Mutating a minibinder against ribulose-phosphate 3-epimerase

The starting design was a helical minibinder of 70 residues, seated against helices in the C-terminal part of ribulose-phosphate 3-epimerase from Bacillota. All structures and effects described here are predictions from modelling, and none has been checked by experiment.

Target sequence: MIIEPSLLNANTYDIKNNLNEIKESGINYLHIDVMDGHFVPSQAFGPNTINDLKKNTDFILDVHLMIENPENYISDYRNADIITVHYEATRHLFRNIQMIKSLGIKVGVAINPATPICVINDILPLVDRILVMTINPGVSNQLFIREMSRKISELVNRKEENNFHYDIEVDGNITNETIKECIVAGASIFVSGGYIFNGDSIKNRINSLIKAGEKYEH

Starting binder sequence: GRPIDERRYFREVRRFLRRNGYIEPFLDYIRAHDDGDDSPSSAFRLLRDFLEGHLAGDADARALLRRLEQ

The binder's first two helices lay around the target's Val184 and Ala185, with charged side chains reaching to target Arg146, Arg150, Glu160 and Glu181. The following loop and third helix sat against Lys215 and Tyr216, near the end of the target chain. Each mutant was made from the best design so far, the baseline, and compared with it.

Arg7→Lys changed a residue in the binder's first helix that rested on target His218. Predicted affinity was essentially unchanged, and the baseline stayed. The lysine only grazed the histidine, which suggests that this contact contributed little.

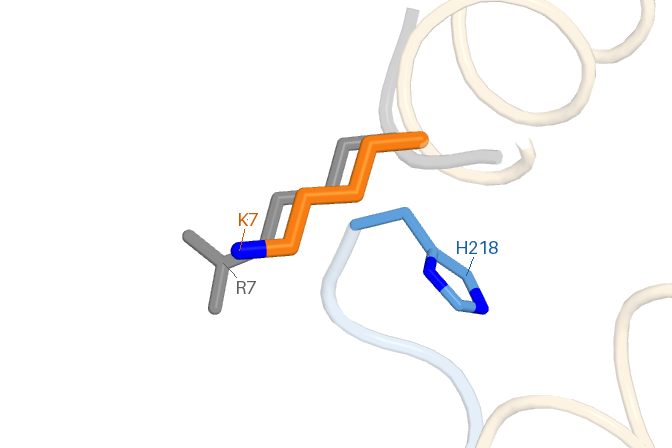
Binder Arg7→Lys beside target His218, with the old side chain in gray, the new one in orange and the target in blue. Dashes in these pictures mark polar contacts in a single prediction; some don't hold up in repeat predictions, and the text doesn't count them.

In the second helix, Ile23→Ser replaced a side chain that lay against target Ala185. The mutation was computed to be strongly unfavorable. Serine made only a glancing contact with target Ser153, and new packing of binder Ile30 and Leu46 against the target did not compensate. A small hydroxyl side chain probably could not cover the nonpolar surface that isoleucine had shielded from water.

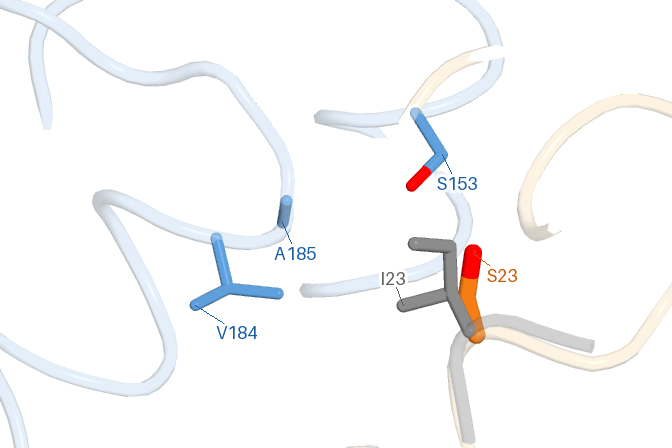
Ile23→Ser, with target Ser153, Val184 and Ala185.

One turn along, Leu27→Ile altered a residue touching target Glu181 and Val184. This mutant was expected to bind about as well as the baseline and was not kept. Isoleucine held on to Glu181 but lost Val184, so the site apparently tolerated a differently branched hydrophobic group of the same size.

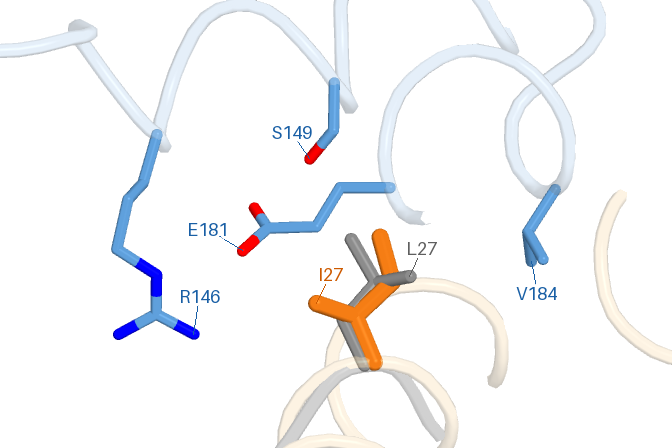
Leu27→Ile among target Arg146, Ser149, Glu181 and Val184.

Arg15→Leu replaced a first-helix arginine that formed a salt bridge with target Glu160. It was expected to reduce affinity. Leucine scarcely reached the glutamate, and binder Arg19 lost its own bridge to the same residue. The likely cost was poorer charge pairing along this acidic edge of the site.

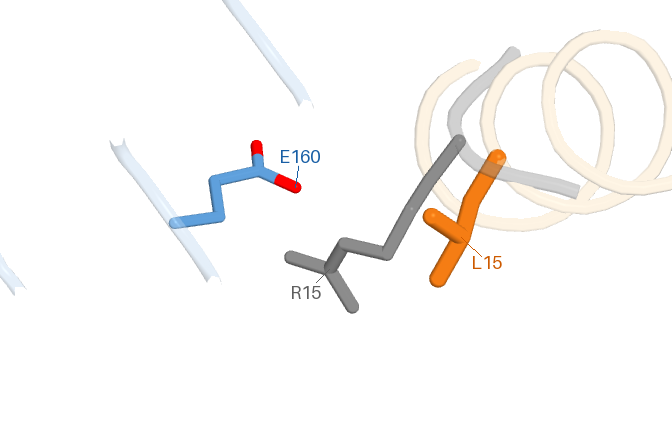
Arg15→Leu next to target Glu160.

In the binder's loop, Asp38→Glu lengthened an acid that only brushed target Lys211 and Lys215. The effect was computed to be neutral, and aspartate stayed. Glutamate touched the two lysines just as lightly, presumably offering them much the same negative charge.

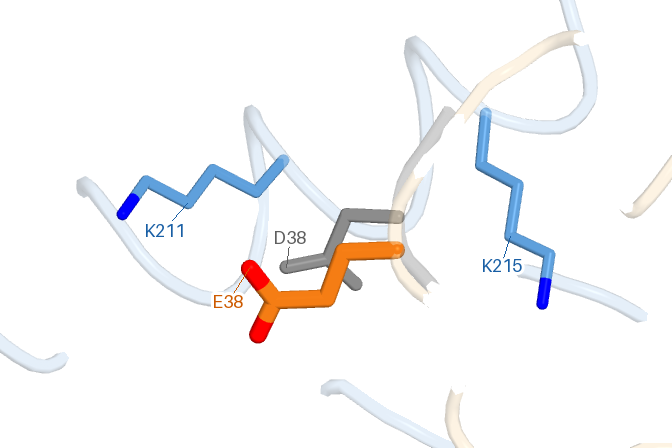
Asp38→Glu near target Lys211 and Lys215.

Arg18→Asp reversed the charge of a first-helix residue that lay across target Ser153 and Val156 and paired with Glu160. The result was expected to be a much weaker binder. Aspartate still met Ser153 and hydrogen-bonded to target Asn157, but binder Phe10 lost target Tyr216, and binder Arg14 moved from target Ile183 and Val184 to Val156. Placing a short acid near Glu160 seems to have disturbed the seating of the helix.

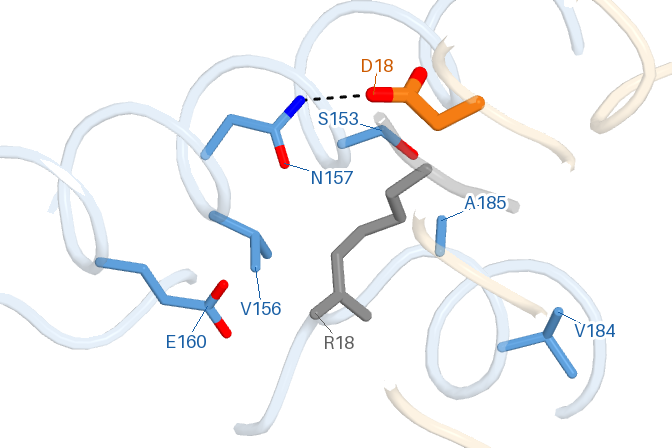
Arg18→Asp, with target residues including Ser153, Val156, Asn157 and Glu160.

Arg14→Lys changed a residue that leaned on target Val184 and hydrogen-bonded to the backbone of Ile183. No real shift in affinity was expected, and the baseline stood. Lysine kept the Val184 contact and bonded to the backbone of target Tyr216 instead, apparently an even trade.

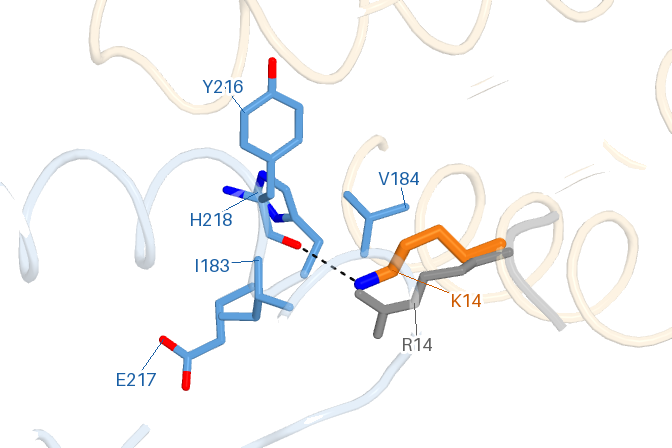
Arg14→Lys, with target Ile183, Val184, Tyr216, Glu217 and His218.

Ser39→Asp put an acid at a loop position in faint contact with target Lys215. It was computed to be favorable, and this mutant became the baseline. The aspartate itself hardly touched the lysine, but binder Asp37 gained a salt bridge to it and binder Pro40 settled against it. The benefit may have come from a better-placed, more negative loop.

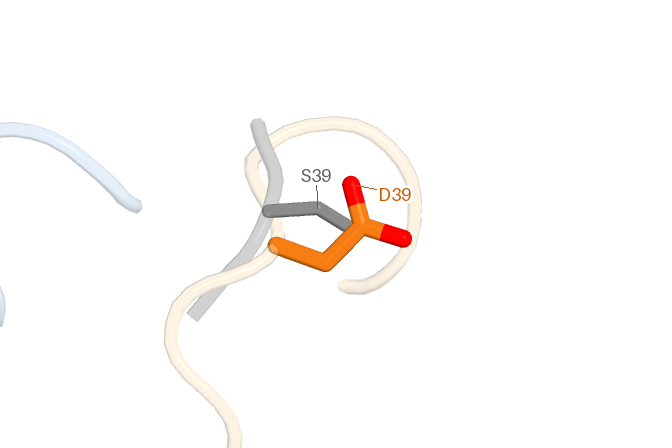
Ser39→Asp, with no target residue close enough to be drawn.

The next mutant combined Arg14→Tyr, Arg15→Ser and Asp38→Glu. In the baseline, Arg14 touched target Val184, Arg15 paired with target Glu160, and Asp38 now lay against target Lys211. Together the mutations were expected to reduce affinity. Tyrosine contacted target Val184 and His218 and bonded to the Tyr216 backbone, and glutamate bridged to Lys211. However, serine barely reached Glu160, binder Phe10 lost Tyr216, and the recently gained contacts with target Lys215 disappeared. Losing the charge at position 15 would fit the leucine result, though the blame cannot be assigned to one mutation.

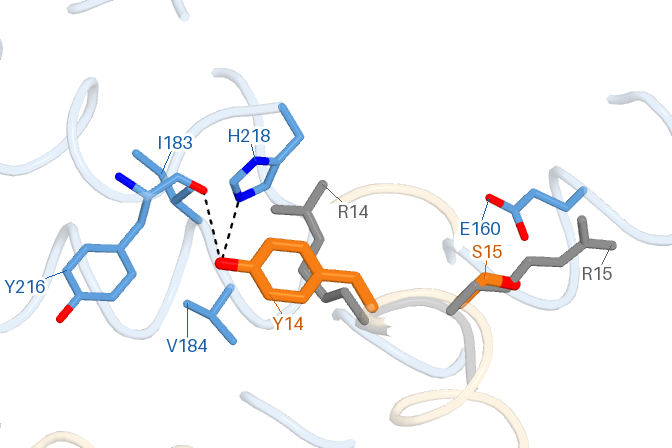
Arg14→Tyr and Arg15→Ser, with target Glu160, Ile183, Val184, Tyr216 and His218.

Asp38→Gly removed the loop side chain that rested on target Lys211. This was computed to be unfavorable. Glycine only skimmed Lys211 and Lys215, and binder Pro40 came away from the latter. Since glutamate alone had been tolerated here, the loss of negative charge is a plausible cause, as is a more flexible loop.

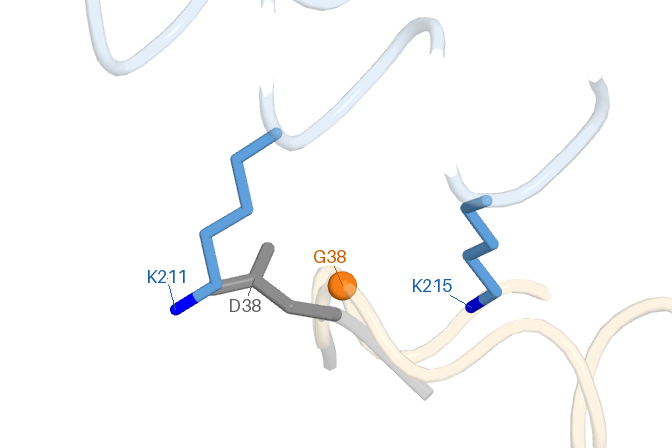
Asp38→Gly beside target Lys211 and Lys215.

Phe10→Tyr added a hydroxyl to a first-helix ring that sat against target Tyr216 and His218. Expected affinity stayed about level, so phenylalanine was retained. Tyrosine preserved both contacts and hydrogen-bonded to the Tyr216 backbone, while binder Arg14 gained a bond to the backbone of target Val184. Such bonds may do little more than replace those made with water.

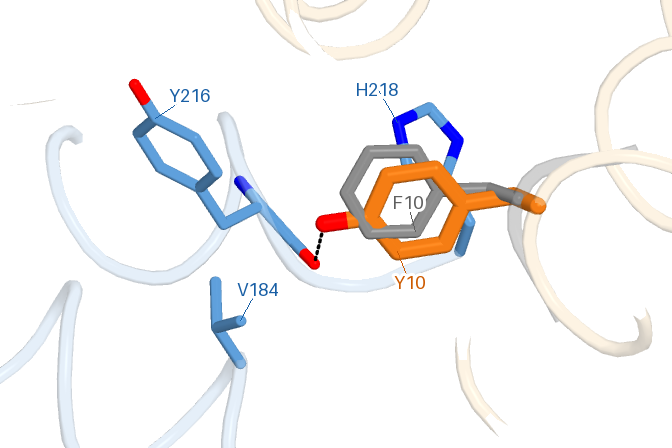
Phe10→Tyr, with target Val184, Tyr216 and His218.

Arg15→Lys exchanged the arginine paired with target Glu160 for another basic residue. The mutant was expected to be neither stronger nor weaker as a binder, and was set aside. Lysine made only slight contact with Glu160, and binder Glu24 lost its packing against target Arg150. Taken with the leucine result, this suggests that positive charge near Glu160 mattered more than one particular salt bridge.

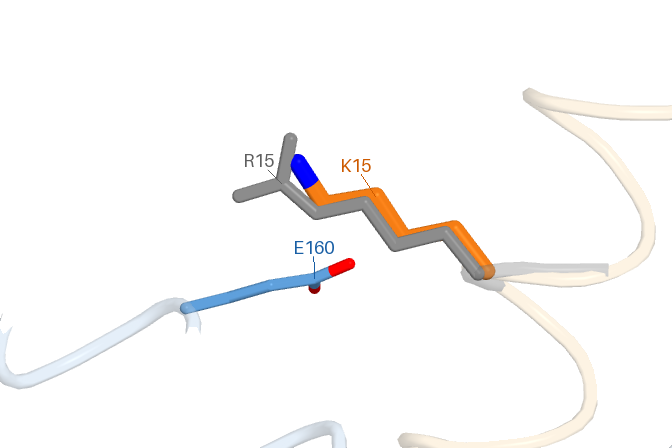
Arg15→Lys next to target Glu160.

Ile30→Tyr, Arg31→Glu and Gly36→Glu came together. On the second helix, Ile30 had touched target Tyr216, and Arg31 had paired with target Glu181 while lying against the like-charged Arg146. Gly36, in the loop, had brushed target Lys215. The combination was computed to be highly unfavorable. The binder could not be placed reliably on the target, so there were no new contacts to interpret. Crowding by tyrosine, repulsion from Glu181 and strain in the loop are all possible, but could not be separated.

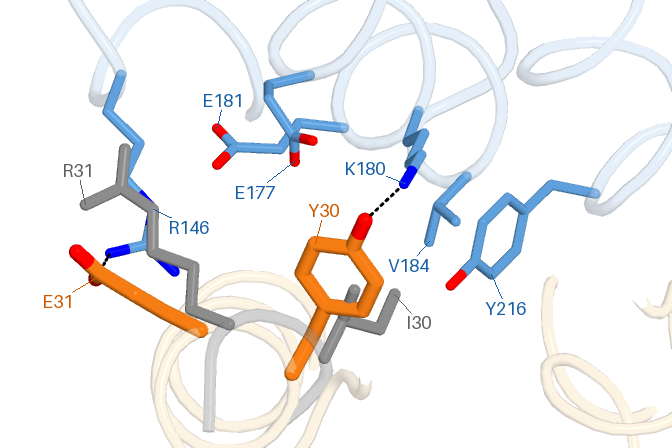
Ile30→Tyr and Arg31→Glu, with target residues including Arg146, Glu181, Val184 and Tyr216.

Ala61→Leu fell in the fourth helix, at a position with no consistent target contact. It was expected to enhance affinity and joined Asp39 in the baseline. Leucine also stayed clear of the target. Elsewhere, binder Arg18 gained a backbone hydrogen bond to target Asn157 and binder Ile30 reached target Val184, while binder Pro40 left target Lys215. The leucine may have adjusted the binder's own packing, but the contacts do not establish why it helped.

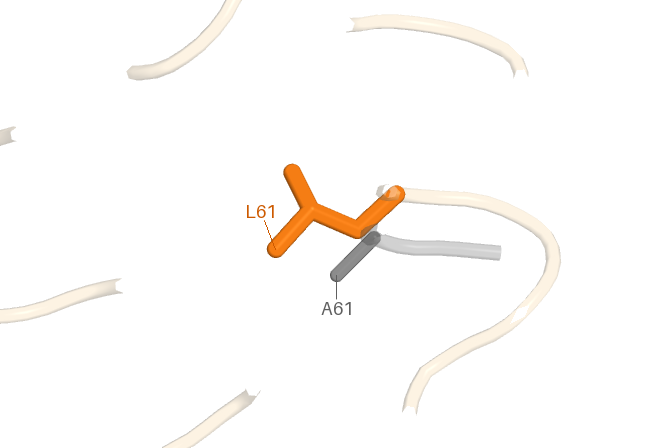
Ala61→Leu, with no target residue near enough to be shown.

Asp38→Gly was then made in this new baseline, where the aspartate still touched target Lys211. The mutant was again expected to be a weaker binder. Glycine hardly met either target lysine, and a new salt bridge from binder Asp35 to target Lys215 did not make up the difference. The repeat supported a role for the charge or the backbone restraint of residue 38.

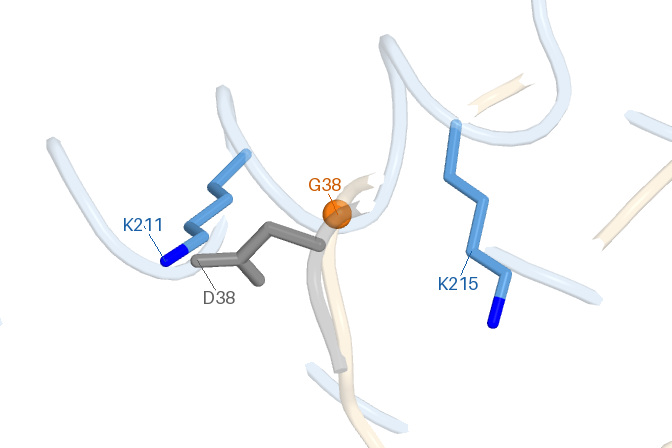
Asp38→Gly, with target Lys211 and Lys215.

Another mutant carried Arg7→Lys, Arg14→Val and Leu27→Ile. Arg7 had rested on target His218, Arg14 had touched target Val184 and bonded to the Tyr216 backbone, and Leu27 had met target Glu181 and Val184. This was expected to be a stronger binder, and all three mutations entered the baseline. Lys7 grazed target Glu217, Val14 lay against His218, and Ile27 kept Glu181. Binder Arg11 now touched His218 too, binder Arg18 hydrogen-bonded to it while giving up its bridge to target Glu160, and binder Ile23 reached Val184. The smaller valine may have made room for the target's terminal histidine. It was never tested alone, however, and the other two mutations had been neutral singly only in the starting design, so the credit belongs to the set.

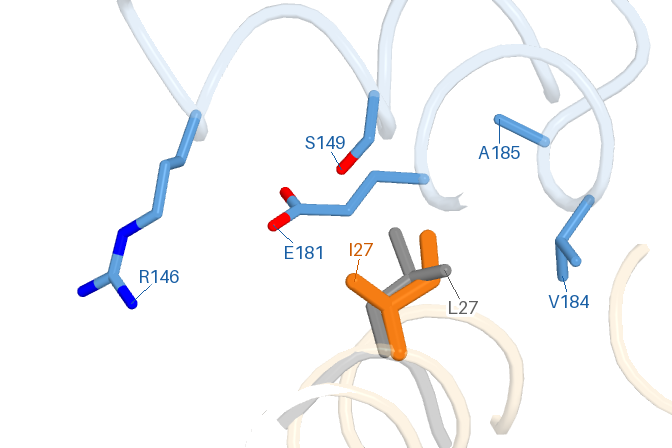
Leu27→Ile, with target Arg146, Ser149, Glu181, Val184 and Ala185.

In the third helix, Ala43→Leu enlarged a residue tucked against target Lys215 and Tyr216. It was expected to reduce affinity sharply. Leucine met target Lys180 and Tyr216, binder Ile30 lost Tyr216, and binder Arg18 lost its hydrogen bonds to target Asn157 and His218. New contacts appeared, including a bridge from binder Glu6 to Lys215, but such widespread change suggests that the extra bulk pushed the binder out of position.

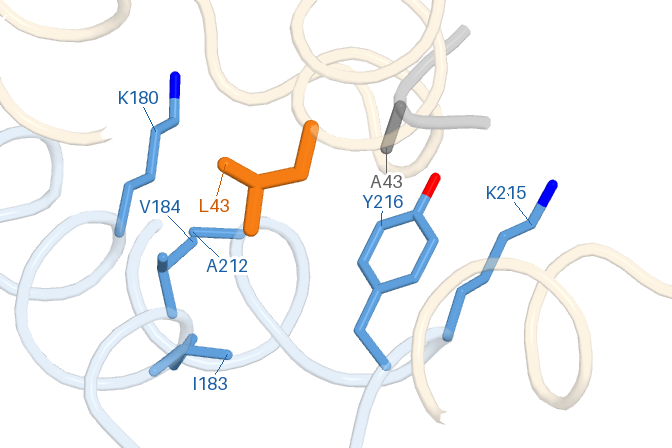
Ala43→Leu, with target residues including Lys180, Lys215 and Tyr216.

Ile30→Leu, Asp35→Ala and Asp38→Lys were made as a group. Ile30 had contacted target Val184 and Tyr216, Asp35 had paired with target Lys215, and Asp38 had touched target Lys211. The group was computed to be unfavorable. Leucine kept both contacts, but neither new loop residue engaged the target steadily. Binder Asp37 traded its backbone bond to Lys215 for a bridge to Lys211, and binder Ser41 bonded to Lys215, while binder Val14 and Asp34 lost packing against target His218 and Lys180, respectively. Removing two acids beside the target's lysines is a plausible cause, though no mutation was isolated.

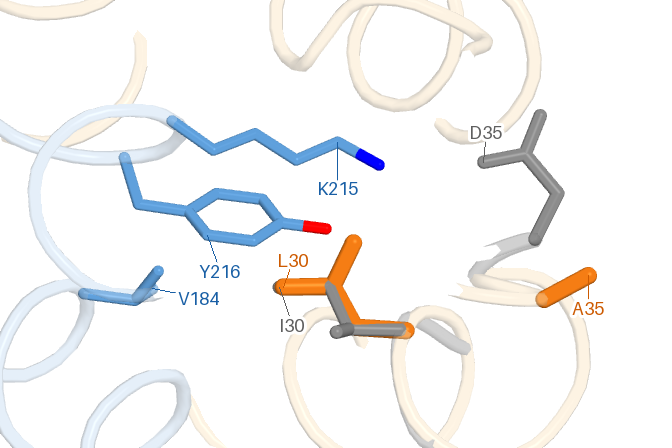
Ile30→Leu and Asp35→Ala, with target Val184, Lys215 and Tyr216.

The best design overall carried Arg7→Lys, Arg14→Val, Leu27→Ile, Ser39→Asp and Ala61→Leu. It was expected to be a much stronger binder than the starting design, and its interface was modelled with confidence.

Final binder sequence: GRPIDEKRYFREVVRFLRRNGYIEPFIDYIRAHDDGDDDPSSAFRLLRDFLEGHLAGDADLRALLRRLEQ

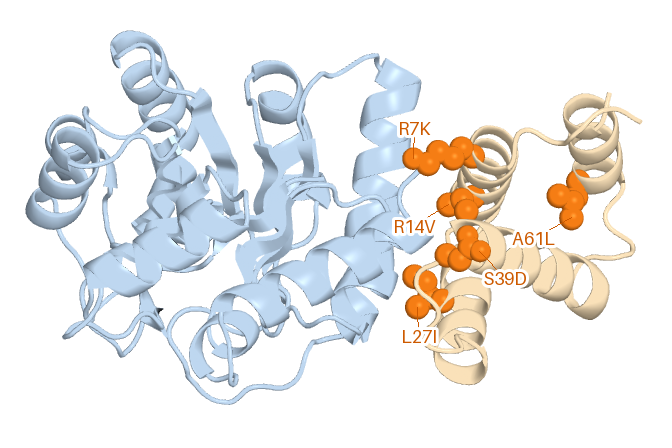
The whole final complex, with the target in pale blue, the binder in pale orange and the side chains that differ from the start as orange spheres.

The predictions favored a hydrophobic center, with binder Phe10, Ile23, Phe26 and Ile30 covering the surface around target Val184 and Tyr216, and a small alanine at binder position 43. Position 10 accepted phenylalanine or tyrosine, and position 27 leucine or isoleucine. Binder Arg11, Val14 and the long Arg18 gathered around target His218, and leucine was preferred to alanine at position 61, away from the interface.

Around that center, the predictions favored complementary charge: basic binder residues at 15 and 19 facing target Glu160, binder Glu24 and Arg31 paired with target Arg150 and Glu181, and an acidic loop at 34, 35 and 37 to 39 beside target Lys180, Lys211 and Lys215. They argued most strongly against a small polar residue at 23, an acid at 18, added bulk at 43 and the combined changes at 30, 31 and 36, and more moderately against removing the positive charge at 15 or the acid at 38.